User: The target is the CRISPR type III-B/RAMP module-associated protein Cmr5 from Clostridium.

Target sequence: MNKREVEKYMPLAINSIIRVMNENESIDKESLELPKEFKGYVSSFGAGIIQSGLLPTVAYFENKDSNSKADRSKITEMIFSMLNKKESYKTYKLLDYLLDNKEDIGEIKENILNIAIALKLAMRTFKFSDK

Starting minibinder: SKEELRRATKALQGVFNAMEAFREKDSKKRRDNVRKAMADLLEAGKNNDTMKRILAILTEVFDDLAAQADEDAALN

The predicted pose of the binder on its target:
């Protein structure tokens, strides 16, 4: 299940990365480079779901952190846009969606895990910037 | 160059659009449209290593999805 489910998300993953790059002024659009922190953020998002659960992990990633070098909430923004197959909204985030759809949370969690794998793999096609 | 990156990015969006249409309805025409869009991206992104890697992955994904669709059709 995982390989074929992950593969169906790969075009969406690459598209969402490019969209975030176009929207984020701190990313060098001409070089197609991502903040190097994103590689670790995507990996820790998947691990966080396994270790702490979906809701606490999404809440942590969407929590504003004034000391953060890169924005963890971009990870959940990309995941949400892939889940919805639509552009994400700045005021309605993945956590809001999960809380509004608790009765389907198990199925949504499985989809998010496959989406996170696809996002991790898609990021490998891009270069990561040095600080 | 900046102009080359802009053209490659536009070609890539064409691949995304064609693949989405293929997934909505599998047909010879829609598969051919994906292949044409990929050929356009190959040319537009030929000098960009990231675009070449993206195209390679999207080609593998498309081939796998098309093979799965062919297998599913054969079973029905």
């Amino acid at each position: 299940m995982n390989k074929r489910e992950v593969e169906k998300y790969m075009p969406l993953a690459i598209n969402s990365i490019i969209r975030v790059m176009n929207e984020n002024e701190s990313i060098d659009k001409e070089s197609l480079e991502l903040p190097k922190e994103f590689k670790g953020y995507v990996s820790s998002f998947g691990a966080g779901i396994i270790q702490s659960g979906l809701l606490p992990t999404v809440a942590y990633f969407e929590n504003k952190d004034s000391n953060s070098k890169a924005d963890r909430s971009k990870i959940t923004e990309m995941i949400f846009s892939m889940l919805n197959k639509k552009e994400s909204y700045k005021t309605y985030k993945l956590l809001d969606y999960l809380l509004d759809n608790k009765e389907d949370i198990g199925e949504i969690k499985e989809n998010i895990l496959n989406i996170a794998i696809a996002l991790k793999l898609a990021m490998r096609t891009f270069k990561f910037s040095d600080k | 160059s900046k102009e080359e990156l802009r053209r490659a990015t536009k070609a890539l969006q064409g691949v995304f659009n064609a693949m989405e249409a293929f997934r909505e309805k599998d047909s010879k025409k829609r598969r051919d449209n994906v292949r044409k869009a990929m050929a356009d991206l190959l040319e537009a992104g030929k000098n960009n290593d990231t675009m070449k890697r993206i195209l390679a992955i999207l080609t593998e994904v498309f081939d796998d999805l098309a093979a799965q669709a062919d297998e599913d059709a054969a079973l029905n």

Every structure and binding outcome here comes from computation rather than experiment. What happens with binder Ile54 to Asn?

Advisor: Ile54, in helix 3, rests against target Ile14 and Phe126. Predicted affinity decreases sharply, and the variant cannot be placed reliably on the target. A polar amide probably suits this hydrophobic patch poorly. The starting design remains the current lead.

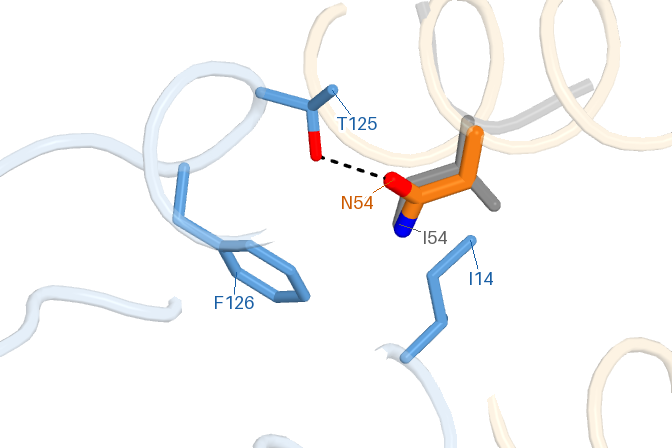
Binder Ile54 to Asn, with the old side chain gray, the new one orange, and target Ile14, Thr125 and Phe126 blue. Here and below, any dashes link polar atoms that lie close in one sampled model; the discussion ignores those that don't recur across predictions.

User: What about Arg23 to Trp with Ile54 to Phe?

Advisor: Arg23, in helix 1, touches target Lys8, while Ile54 meets target Ile14 and Phe126. There is a large decrease in predicted affinity, with no dependable model of the complex. Either bulky ring might crowd the interface, but their effects cannot be separated.

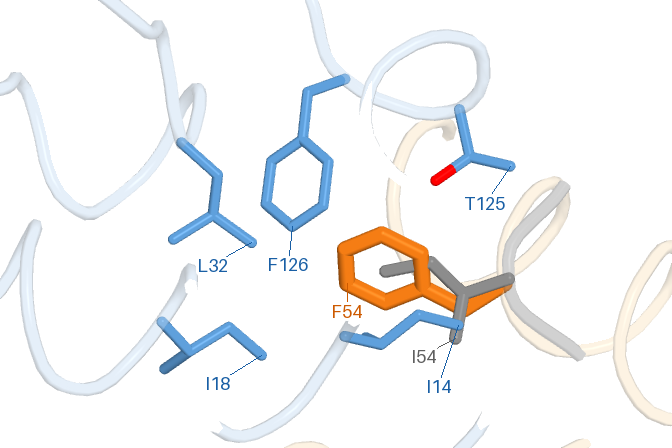
Binder Ile54 to Phe, near target Ile14, Ile18, Leu32 and Phe126.

User: And Ile57 to Asn with Leu58 to Arg?

Advisor: In helix 3, Ile57 contacts target Thr125, and Leu58 contacts target Pro11 and Ile14. The pair decreases predicted affinity greatly and leaves the binding arrangement uncertain. Putting an amide and a charge into a largely nonpolar contact is the likely cost, though either could dominate.

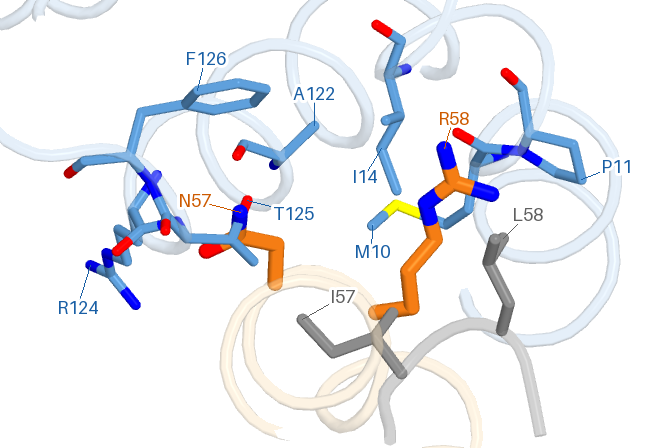
Binder Ile57 to Asn and Leu58 to Arg, overlaid on the earlier design's pose, with target Met10, Pro11, Ile14 and Thr125.

User: How does binder Leu12 to Met fare?

Advisor: This helix 1 leucine lies against target Ile18. Predicted affinity decreases. Methionine still reaches Ile18, and binder Val61 gains contact with target Pro11, so the contacts do not explain the loss. Leucine's less flexible, branched shape may fit better.

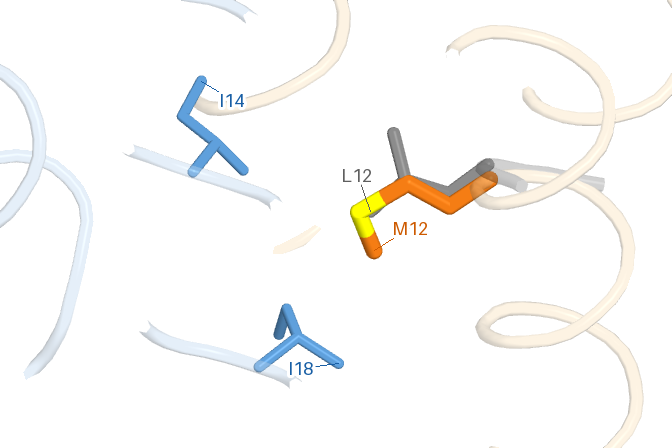
Binder Leu12 to Met, beside target Ile14 and Ile18.

User: What does Leu5 to Lys do?

Advisor: Leu5, early in helix 1, touches target Leu32. With lysine, predicted affinity decreases, and the binder's placement becomes uncertain. A charged side chain is probably a poor partner for the target's leucine.

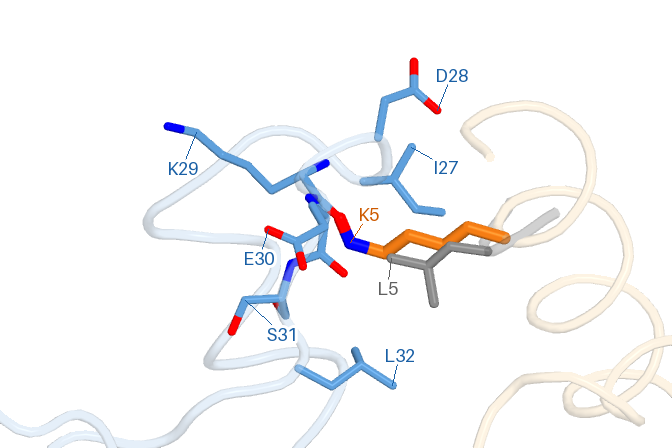
Binder Leu5 to Lys, alongside target Ile27 through Leu32.

User: What about Phe16 to Ile?

Advisor: Phe16, in helix 1, meets target Pro11, Ile14 and Asn15. Predicted affinity increases greatly. Ile16 retains the Pro11 and Asn15 contacts, while binder Leu12 now reaches target Ile14 and binder Glu20 reaches target Leu12. The smaller hydrophobic side chain may let the helix settle closer. This variant becomes the current lead, so Ile16 is carried forward.

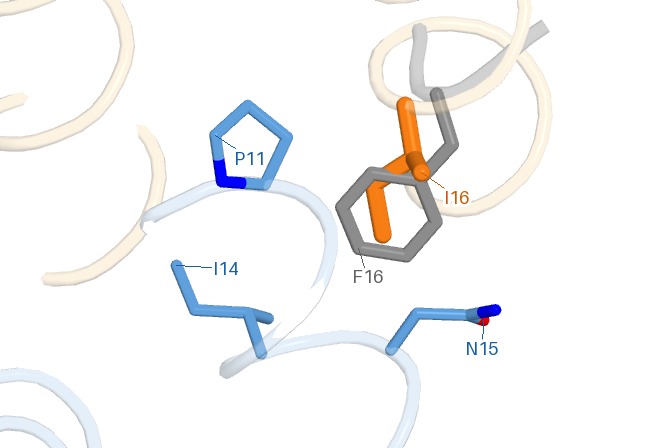
Binder Phe16 to Ile, with target Pro11, Ile14 and Asn15.

User: On that background, what about Lys2 to His with Glu20 to Arg?

Advisor: Both sit in helix 1, Lys2 against target Glu30 and Glu20 against target Leu12. Together the edits decrease predicted affinity. His2 shifts to target Asp28, and Arg20 has no consistent partner. Binder Arg23 gains a hydrogen bond to the backbone of target Lys8 and is no longer close to the like charge of target Lys85. Losing the Glu20 contact may outweigh those changes, but this variant alone cannot assign the cause.

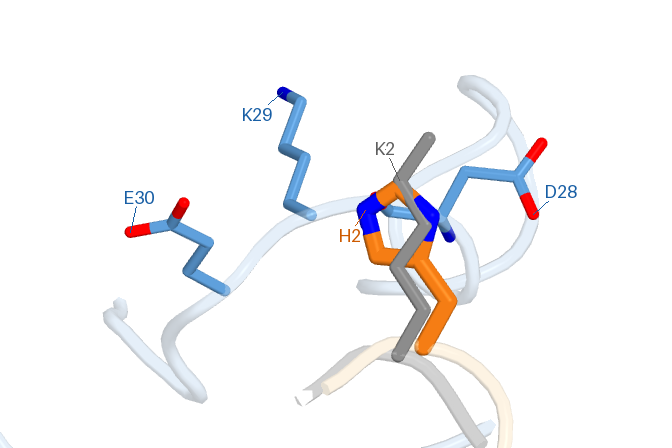
Binder Lys2 to His, near target Asp28, Lys29 and Glu30.

User: How does Asp64 to Glu compare?

Advisor: Asp64, in helix 3, forms a salt bridge with target Lys3 and lies against the similarly charged target Glu7. Predicted affinity decreases steeply. Glutamate makes the same contacts, so they offer no explanation. Possibly its extra length positions the charge less well between an attracting and a repelling neighbor.

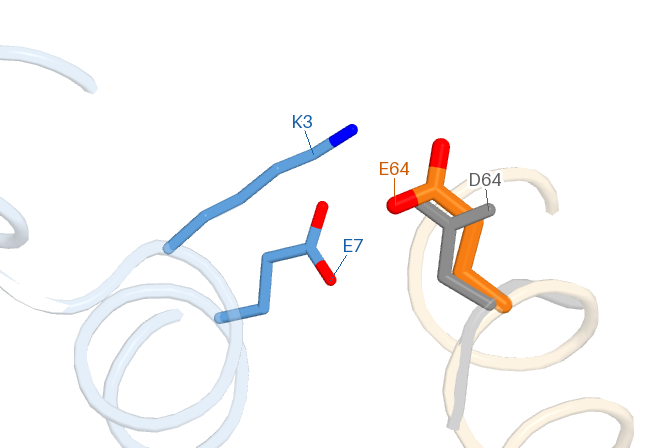
Binder Asp64 to Glu, with target Lys3 and Glu7.

User: And Thr50 to Ser?

Advisor: Thr50, in helix 3, sits against target Leu32 and Phe126. The result is a large decrease in predicted affinity. Serine keeps the Leu32 contact but loses Phe126, suggesting that threonine's methyl group fills useful space beside the aromatic ring.

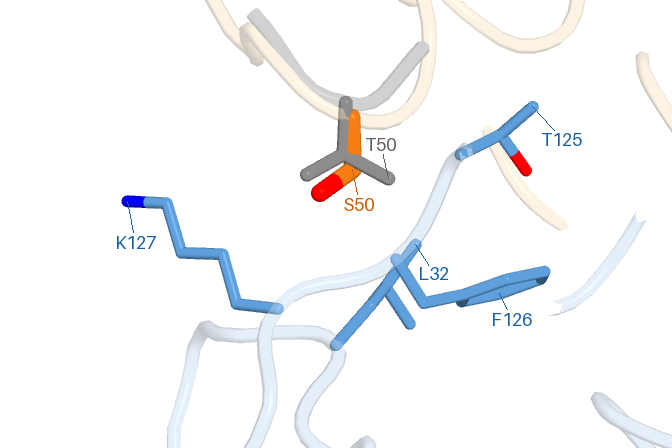
Binder Thr50 to Ser, near target Leu32, Thr125, Phe126 and Lys127.

User: What happens with Glu20 to Trp plus Asp64 to Asn?

Advisor: Glu20 touches target Leu12, and Asp64 pairs with target Lys3 beside Glu7. Predicted affinity decreases by a wide margin. Trp20 contacts target Leu12 and Lys85, while Asn64 hydrogen bonds to target Glu7 but lacks the salt bridge. Binder Leu12 also loses target Ile14. The missing charge pair, the added bulk, or both could be responsible.

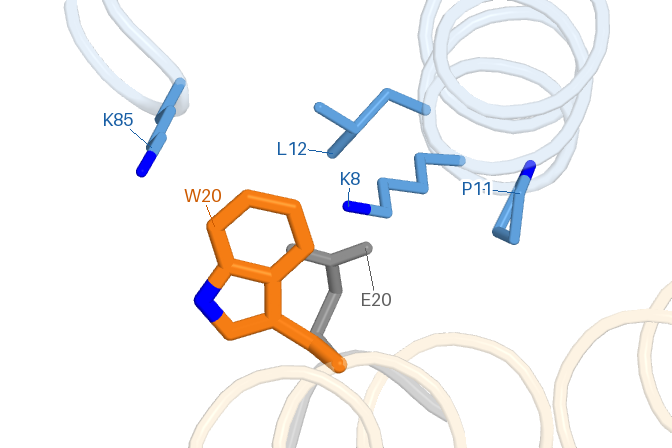
Binder Glu20 to Trp, among target Lys8, Pro11, Leu12 and Lys85.

User: What about Ile16 to Met with Arg53 to Ser?

Advisor: Ile16 contacts target Pro11 and Asn15. Arg53, in helix 3, lies along target Thr125 and hydrogen bonds to its backbone. This variant sharply decreases predicted affinity and gives no trustworthy bound structure. Methionine may fit less snugly, and serine may be too short, but neither effect is isolated.

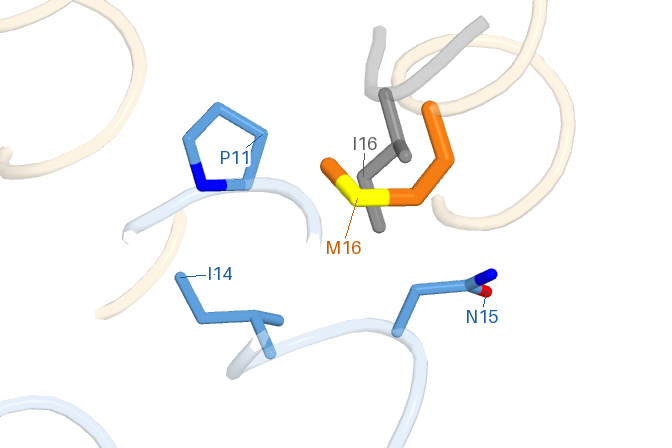
Binder Ile16 to Met, with target Pro11, Ile14 and Asn15.

User: And Lys2 to Arg?

Advisor: Lys2 touches target Glu30. Predicted affinity is essentially unchanged. Arg2 makes a backbone hydrogen bond with the same residue, and the two long, positive side chains seem interchangeable here. The current lead keeps lysine.

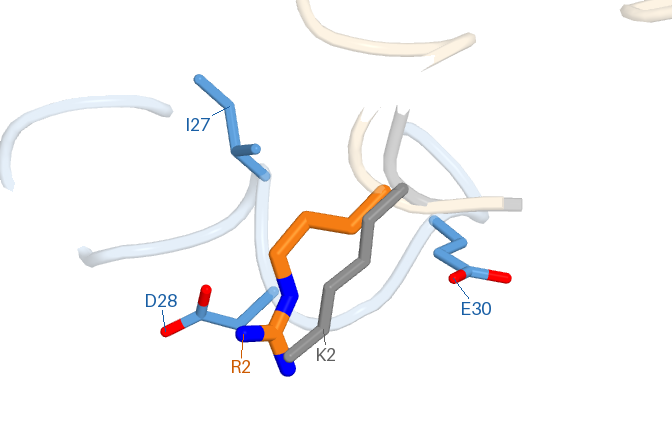
Binder Lys2 to Arg, near target Ile27, Asp28 and Glu30.

User: What does Arg53 to Thr do?

Advisor: Arg53 both rests on target Thr125 and bonds to its backbone. A decrease in predicted affinity follows the edit. Threonine still touches Thr125, without the hydrogen bond. It also gives up length and positive charge, either of which could account for the loss.

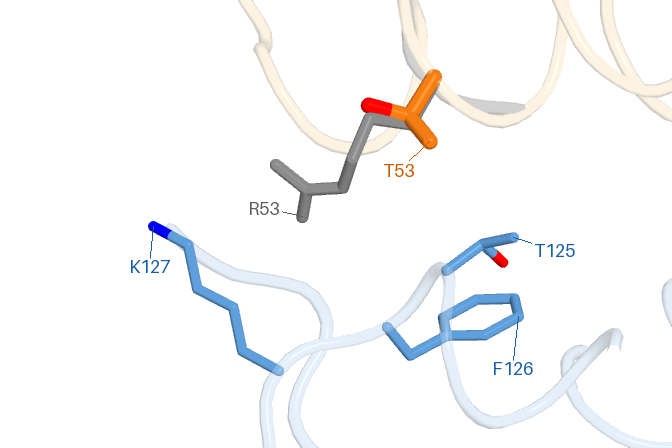
Binder Arg53 to Thr, beside target Thr125, Phe126 and Lys127.

User: How about Lys2 to His by itself?

Advisor: The lysine's partner is again target Glu30. Predicted affinity stays about the same, with His2 hydrogen bonding to that glutamate. This suggests that the earlier paired loss came from Glu20 to Arg, alone or in combination. Histidine is not carried forward.

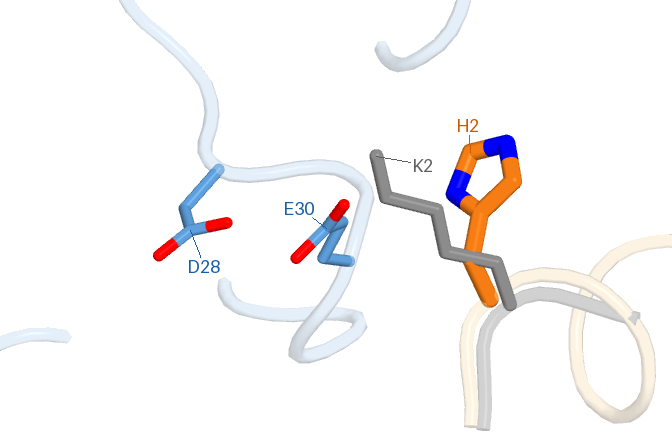
Binder Lys2 to His, with target Asp28 and Glu30.

User: What about Thr9 to Leu with Arg23 to Ile?

Advisor: In helix 1, Thr9 only grazes target Ile18, while Arg23 touches target Lys8 and sits near the positive target Lys85. Predicted affinity increases. Leu9 rests against target Ile18, and Ile23 against target Lys8 and Pro11. In helix 3, binder Ile57 and Leu58 gain target Met10, and binder Leu65 gains target Glu7, although Leu58 loses target Ile14. Added hydrophobic contact and relief of charge repulsion are both plausible, and neither edit can take sole credit. Both enter the current lead.

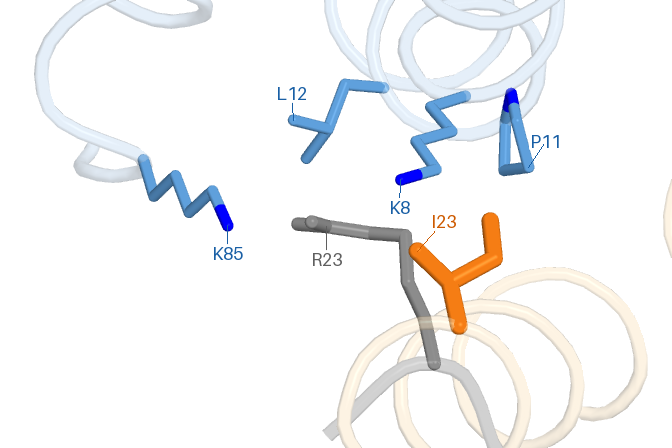
Binder Arg23 to Ile, among target Lys8, Pro11, Leu12 and Lys85.

User: And Ser27 to Thr?

Advisor: Ser27 lies in a binder loop and has no persistent contact with the target. Predicted affinity holds roughly level. Threonine finds no partner either, probably because the position is too far away, and the current lead keeps serine.

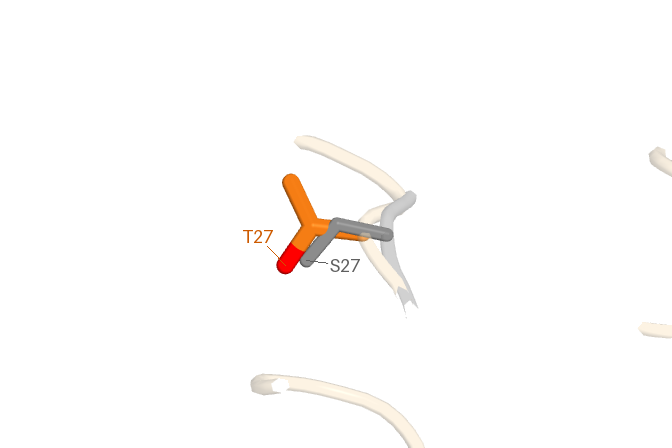
Binder Ser27 to Thr, with no target residue near enough to draw.

User: What happens with Gln13 to Glu plus Arg53 to Lys?

Advisor: Gln13, in helix 1, just brushes target Asn15, and Arg53 contacts target Thr125 and bonds to its backbone. Predicted affinity shows little change. Glu13 makes no lasting contact, while Lys53 touches Thr125 without the hydrogen bond. Unless the edits offset each other, a long, positive side chain seems to matter more than that bond. Neither edit is kept.

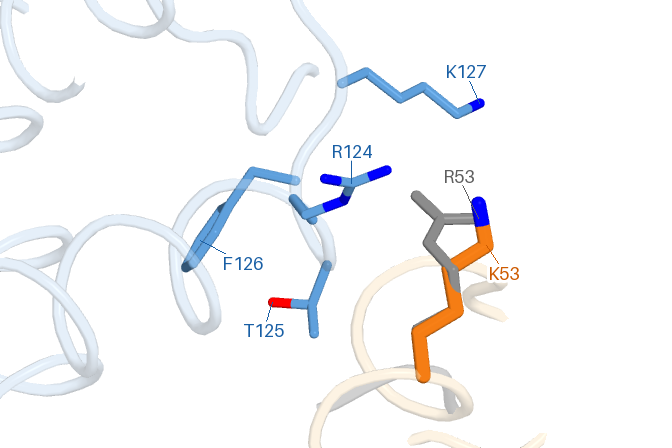
Binder Arg53 to Lys, beside target Arg124 through Lys127.

User: Which design ranks best overall, and what does this target want from a binder?

Advisor: The best combines Thr9 to Leu, Phe16 to Ile and Arg23 to Ile. It has a confidently modelled interface and a large increase in predicted affinity over the start.

Its sequence: SKEELRRALKALQGVINAMEAFIEKDSKKRRDNVRKAMADLLEAGKNNDTMKRILAILTEVFDDLAAQADEDAALN

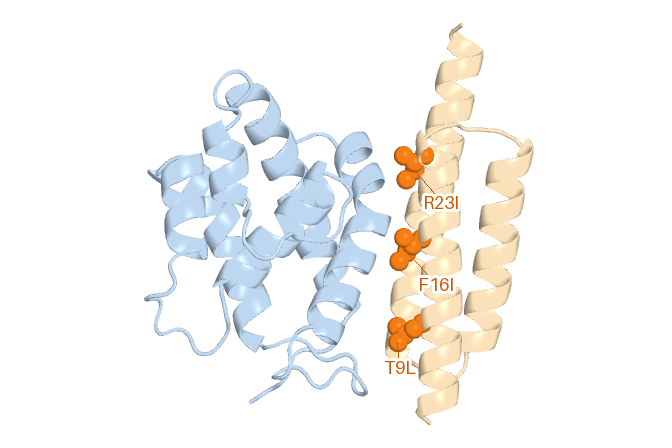
The whole final complex, with the target pale blue, the binder pale orange, and side chains that differ from the start as orange spheres.

The predictions favor a hydrophobic face on helices 1 and 3, covering target Met10, Pro11, Ile14, Ile18, Leu32 and Phe126. On binder helix 1, that means leucine at positions 5 and 12, isoleucine rather than phenylalanine at 16, and Leu9 with Ile23 as a pair. On helix 3, they favor the methyl-bearing Thr50 and aliphatic Ile54, along with Ile57 and Leu58, which are only tested together.

Around that face, the predictions favor keeping binder Asp64 opposite target Lys3, a long, positive side chain at binder position 53, and probably Glu20. Binder positions 2 and 27 tolerate the substitutions tried.

They disfavor polar or charged replacements for the binder's hydrophobic contacts and, less certainly, large aromatic rings at positions 20, 23 and 54. They also argue against assuming that a conservative edit is safe, since one carbon fewer at Thr50 or one more at Asp64 greatly decreases predicted affinity.